Tuning a minibinder against a bacterial nucleotidyltransferase domain

The target is a bacterial protein containing a nucleotidyltransferase domain. The site is a mostly helical patch, with a short strand alongside, that mixes hydrophobic side chains with polar and charged ones.

Target sequence: MTKLQTPTTPQPNEEPQASDASLRKVLEKFPEITLAMLFGSVAQGTATASSDLDIAVAARHHLSAEQKMALITALADHTGRPIDLIDLNSIGQPLLSQIVMHGRRVLGSAAAHGELISRHLVEMADFMPLLNRILKERREAWIGK

The starting binder has 65 residues and two helices: MKSKKEAAYAILKMLNEVFKIFINVLKQNSENEHDDDKGDTKEDLIEIIIIILIKFRKLIKKLLR

Folding the sequences together gives this model.
Amino acid sequence: MTKLQTPTTPQPNEEPQASDASLRKVLEKFPEITLAMLFGSVAQGTATASSDLDIAVAARHHLSAEQKMALITALADHTGRPIDLIDLNSIGQPLLSQIVMHGRRVLGSAAAHGELISRHLVEMADFMPLLNRILKERREAWIGK
Amino acid sequence: MKSKKEAAYAILKMLNEVFKIFINVLKQNSENEHDDDKGDTKEDLIEIIIIILIKFRKLIKKLLR
């Protein structure tokens, strides 16, 4: 009869594998970040060992190159993955759609997440040629042409 | 007015997009809820839905004017 059947030490290499809580702790070291969305293959559970970590962040101000490099380094050190860092404040379609439709929030408030989704909906409305045609026809009818 | 049918179609397409987004947010919670991330996540989901519905209501009003 063995005295002990319990495991020995924790497995230290499991934390880099898309633990949302561990990613959040790294991101919290950068207090300027107001929203972080994980997307891509890691977020969808289809990543391989060689896959990038795709992460999009919004900050109160545009992140400087120095701030981006510090964040990339911290995330790479934590995850062991190459980091693809996206600035949500300067992003457009179709990448915004991918983040909203297939990504998940790791850091930030529900309000910040909802505002990102609202931005996507507005940009979708501007992207719809049918909607734009309807608005043009209303203007022409109003002018009396 | 012929454009009323096209406006209704655009609204329905946007509603479908909103529904897909809500499903994605629900799937994130379902994936993690097996652990312990429960009460706060559901309240956050409700708040996200409310924010989106308020914005979407304003967009629908523009389309229907």

All structures and binding effects here are computed, and only experiments could confirm them. Each mutant is built on the baseline, the best design so far, and compared with it.

We begin with L63D, late in the binder's second helix, where leucine rests on target L131. The binder ends up with worse predicted binding. No reliable pose emerges, but a charged aspartate is probably a poor neighbor for a hydrophobic leucine.

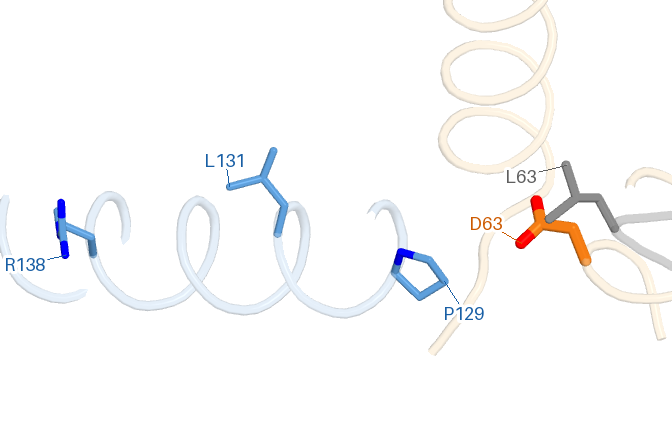
L63D near target P129, L131 and R138, with the old side chain gray, the new one orange and target residues blue. Here and below, any dashes link polar atoms that lie close in one sampled model; only those that persist from model to model count as bonds in the text.

S3T changes a loop residue that grazes target I134 and E137, while I48A shortens a second-helix side chain lying against target A110 and H113. Following these mutations, the binder is predicted to bind more weakly. Its placement is uncertain. Lost packing at 48 is a plausible cause, though S3T could contribute.

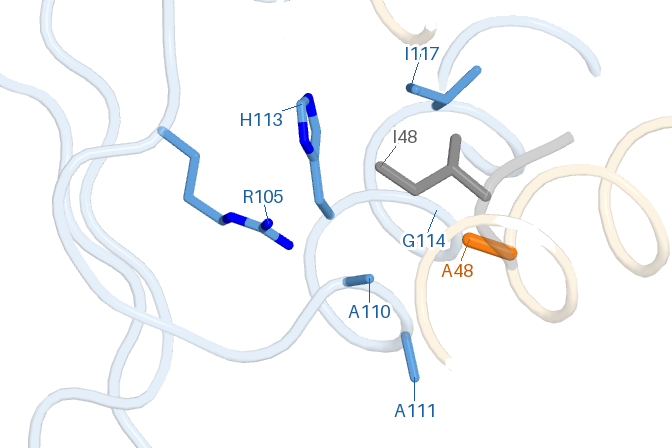
I48A with target R105, A110, A111, H113, G114 and I117.

K55F replaces a second-helix lysine that leans on target S118. Relative to the baseline, predicted binding deteriorates. There is no dependable pose to inspect, but a rigid ring may not fit where a flexible lysine does.

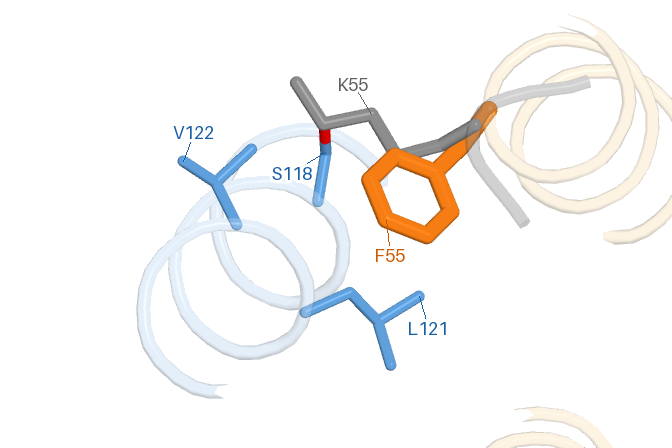
K55F with target S118, L121 and V122.

A7P and Q28I both fall in the first helix. A7 brushes target I134, while Q28 lies against target R104 and hydrogen-bonds to the backbone of G103 and R105. This mutant is a stronger predicted hit and becomes the baseline. P7 has no lasting contact, and I28 keeps the R104 packing without the hydrogen bonds. The pose shifts, bringing binder L59 onto target A125 and taking binder I51 off A111. That repositioning may be the benefit, but either mutation could drive it.

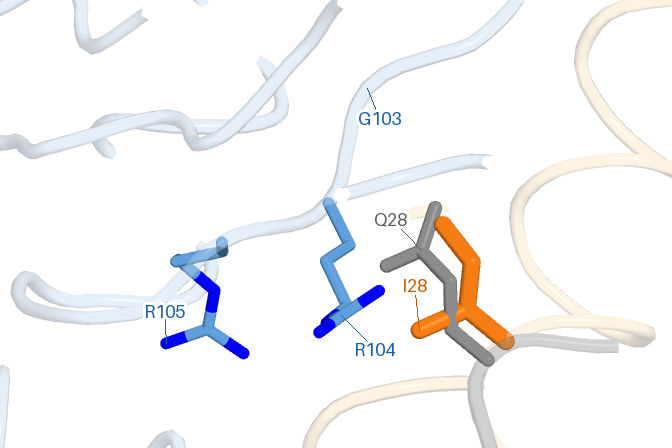
Q28I with target G103, R104 and R105.

M14Q and N32E also alter the first helix. M14 nestles among target L121, M124, A125 and M128, whereas N32 only skims target D20 and R104. Here's the deal with this mutant: it is predicted to bind far worse. No convincing pose forms. A polar amide on that hydrophobic patch is a reasonable suspect, although the pair isn't separated.

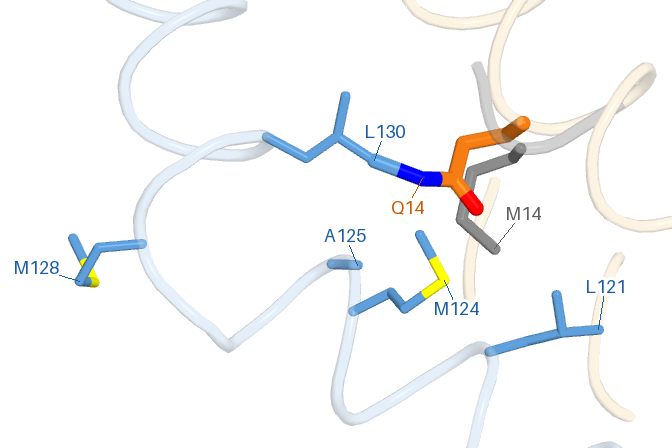
M14Q with target L121, M124, A125, M128 and L130.

M14Y puts a ring at the same hydrophobic patch, alongside K2R, at a loop position with no regular target contact. With these two, the binder ends up binding worse in the prediction. The pose is unresolved; tyrosine may be too bulky or too polar at its tip.

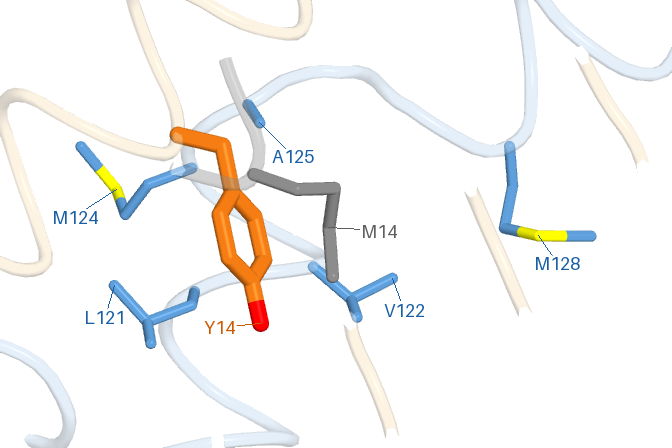
M14Y with target L121, V122, M124, A125 and M128.

K2L, A8I and L12E change loop and first-helix residues that make no lasting contact with the target. Afterward, the binder is expected to bind about as strongly as before, and the baseline stays. The new side chains don't engage either, which probably explains the tolerance, though binder I51 regains target A111.

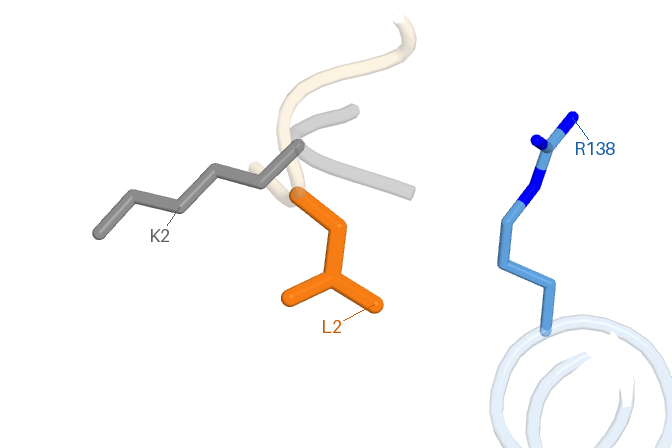
K2L near target R138, with the old binder laid onto the new pose.

A10V enlarges a first-helix alanine that lightly touches target M128 and N132. Predicted binding deteriorates sharply, and the binder has no trustworthy pose. The slight original contact may hide a tight space, and valine is also less comfortable in a helix than alanine.

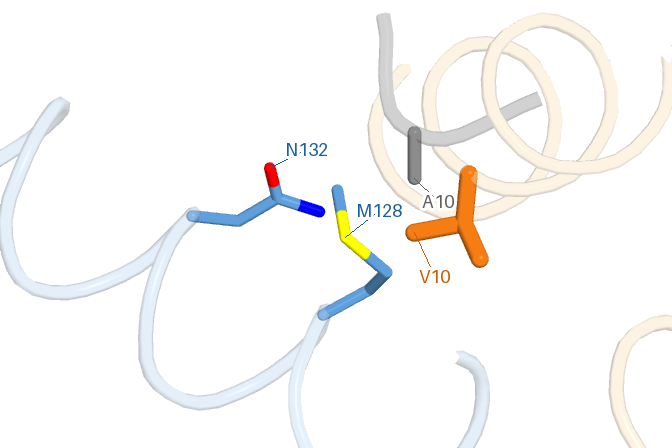
A10V with target M128 and N132.

V25L changes a first-helix valine just within reach of target H113 and I117. The result is a stronger computed hit, and it takes over as the baseline. L25 only grazes H113. Elsewhere, binder I51 settles on target A111, and binder N24 loses its hydrogen bond to the target's V100 backbone. These contacts don't clearly explain the gain; leucine may simply suit the helix better.

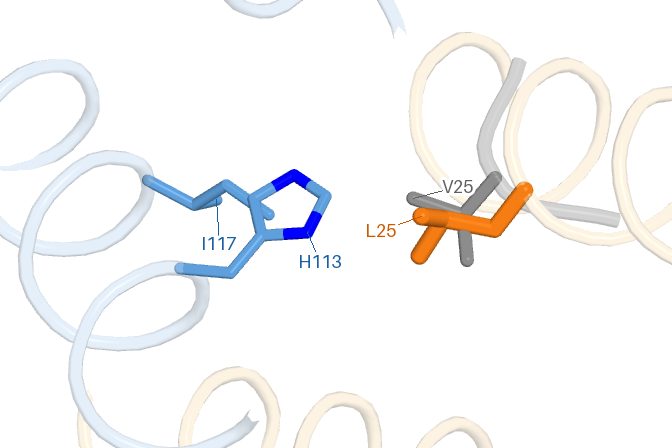
V25L with target H113 and I117.

M14L, N32E and L63I arrive together. In this baseline, M14 sits on target L121 and M124, N32 has no steady partner, and L63 brushes target A125 and M128. The verdict is better predicted binding, so all three are kept. L14 packs on L121, I63 loses touch with the target, and E32 lands near the like charge of target D20. Leucine plausibly suits the hydrophobic patch, but no single mutation can claim the gain. Since N32E is tolerated here, M14Q looks the likelier cause of the earlier drop.

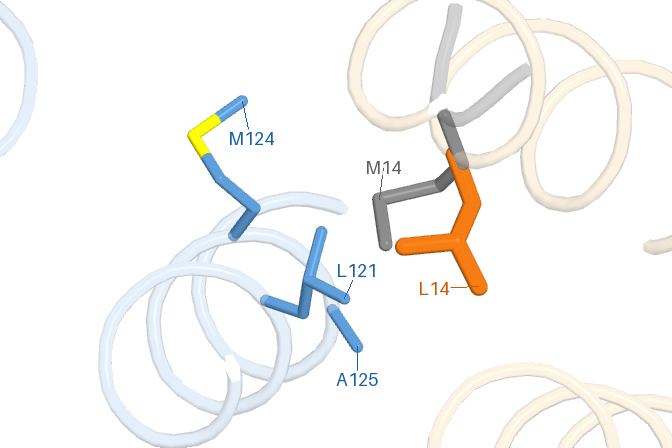
M14L with target L121, M124 and A125.

D44E and K55Y are in the second helix. D44 forms a salt bridge with target R105 and touches A110, and K55 now lies across target S118, L121 and V122. This time the binder ends up with far worse predicted binding. E44 keeps its contacts, while Y55 keeps S118 and V122 but loses L121. Binder I21 gains L121, and binder D37 hydrogen-bonds to the backbone of target D20, bringing like charges close. Together with K55F, this suggests that rings fit poorly at 55, though D44E may share the blame.

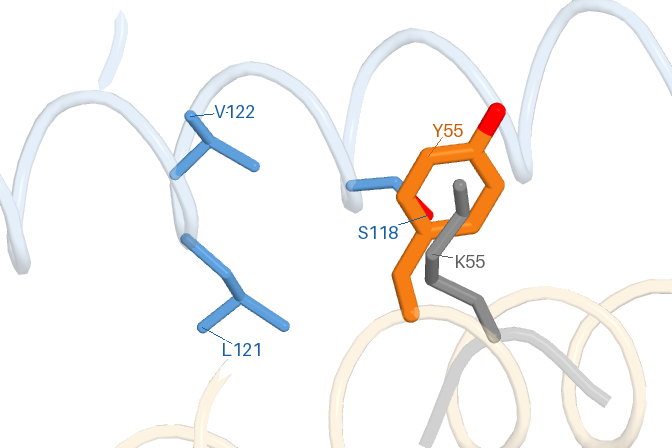
K55Y with target S118, L121 and V122.

V18M lengthens a first-helix residue resting on target L121, and K55T shortens the lysine spanning target S118, L121 and V122. Following this pair, the binder is predicted to bind more strongly, giving a new baseline. M18 stays on L121, while T55 packs on S118 and L121 and hydrogen-bonds to S118. Binder E17 gains target H120 and L121, binder E47 gains A111, and binder E32 is no longer near D20. A small hydroxyl partner for serine may let the helices sit closer, although M18 could matter too.

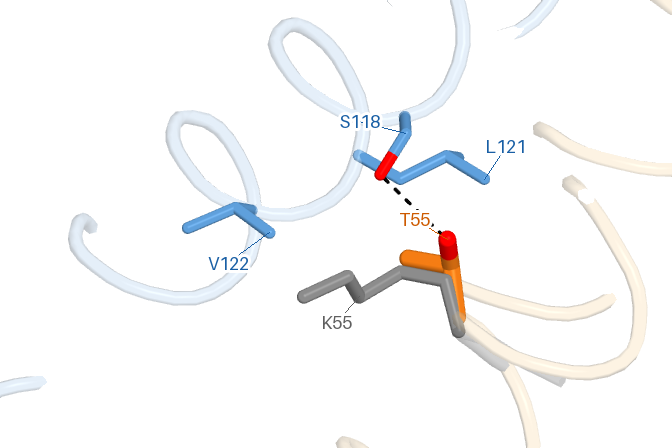
K55T with target S118, L121 and V122, with the old binder laid onto the new pose.

M1H, K20Q and I48A change, respectively, a free terminal residue, a first-helix lysine lying on target M101, and the isoleucine on target A110 and H113. Against the baseline, computed binding deteriorates greatly, with no reliable pose. Both mutants containing I48A fare poorly, suggesting that its bulk matters, but neither tests it alone.

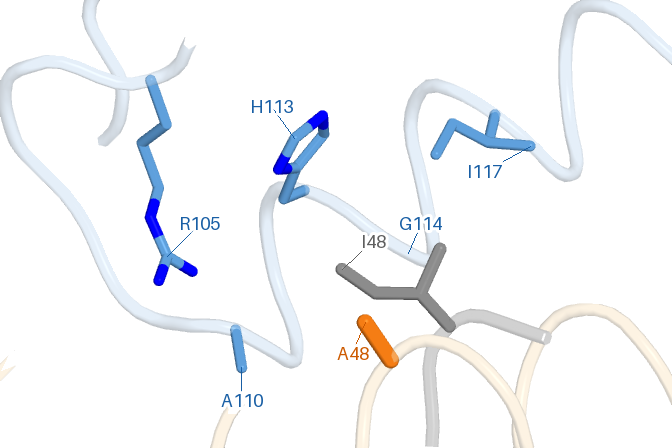
I48A with target R105, A110, H113, G114 and I117.

L14K, E31Y and L59M span both helices. L14 contacts target L121 and M124, E31 skims target R104, and L59 covers target L121, V122 and A125. This is a far weaker predicted hit, and its placement is uncertain. A charge on the hydrophobic patch at 14 seems the likeliest problem, consistent with M14Q, but the other mutations may contribute.

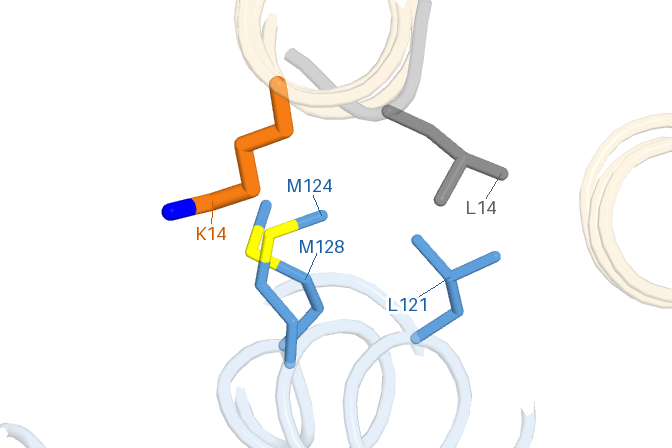
L14K with target L121, M124 and M128, with the mutant laid onto the earlier design's pose.

E31I replaces the glutamate at the edge of target R104, and I54E a second-helix residue with no steady target contact. This mutant is predicted to bind about the same, so the baseline holds. Neither new residue engages the target, suggesting that both positions are peripheral.

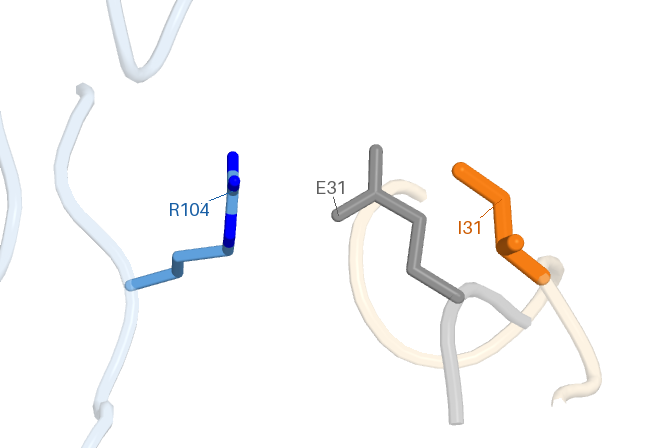
E31I with target R104.

I28Q restores glutamine where isoleucine lies against target R104. The binder ends up with about the same predicted binding, and I28 stays. Q28 keeps the packing and hydrogen-bonds to the target's G103 backbone. Either side chain seems to serve, hinting that A7P mattered in the earlier pair, though the background has since changed.

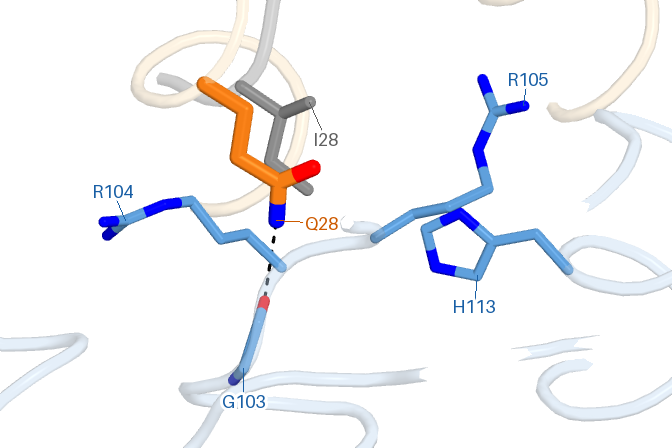
I28Q with target G103, R104, R105 and H113.

The best design carries A7P, M14L, V18M, V25L, Q28I, N32E, K55T and L63I. It has a confidently modelled interface and is predicted to bind far better than the start.

Its sequence: MKSKKEPAYAILKLLNEMFKIFINLLKINSEEEHDDDKGDTKEDLIEIIIIILITFRKLIKKILR

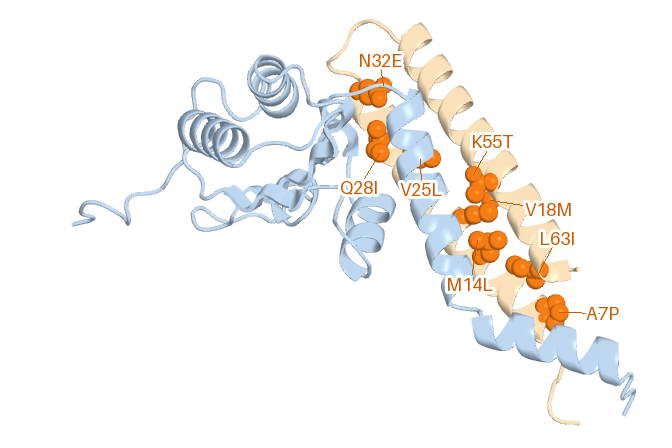
The final complex, with the target pale blue, the binder pale orange and side chains that differ from the start as orange spheres.

So what does this target want? The predictions favor a nonpolar, ring-free core, with binder L14, M18, I21 and L59 gathered around target L121, and binder I48, I51 and I52 along the target helix from A110 to I117. They favor polar partners around that core: binder D44 pairs with target R105, E17 with H120, N24 with the G103 backbone, and a small T55 with S118. Several of these positions were never varied, so their support comes from the modelled contacts alone.

The predictions argue against polar or charged residues at binder position 14, rings at 14 or 55, valine at 10, aspartate at 63 and trimming 48 to alanine, though the evidence at 14 and 48 comes from combined mutations. Position 28 accepts isoleucine or glutamine, and 2, 8, 12, 31 and 54 look forgiving.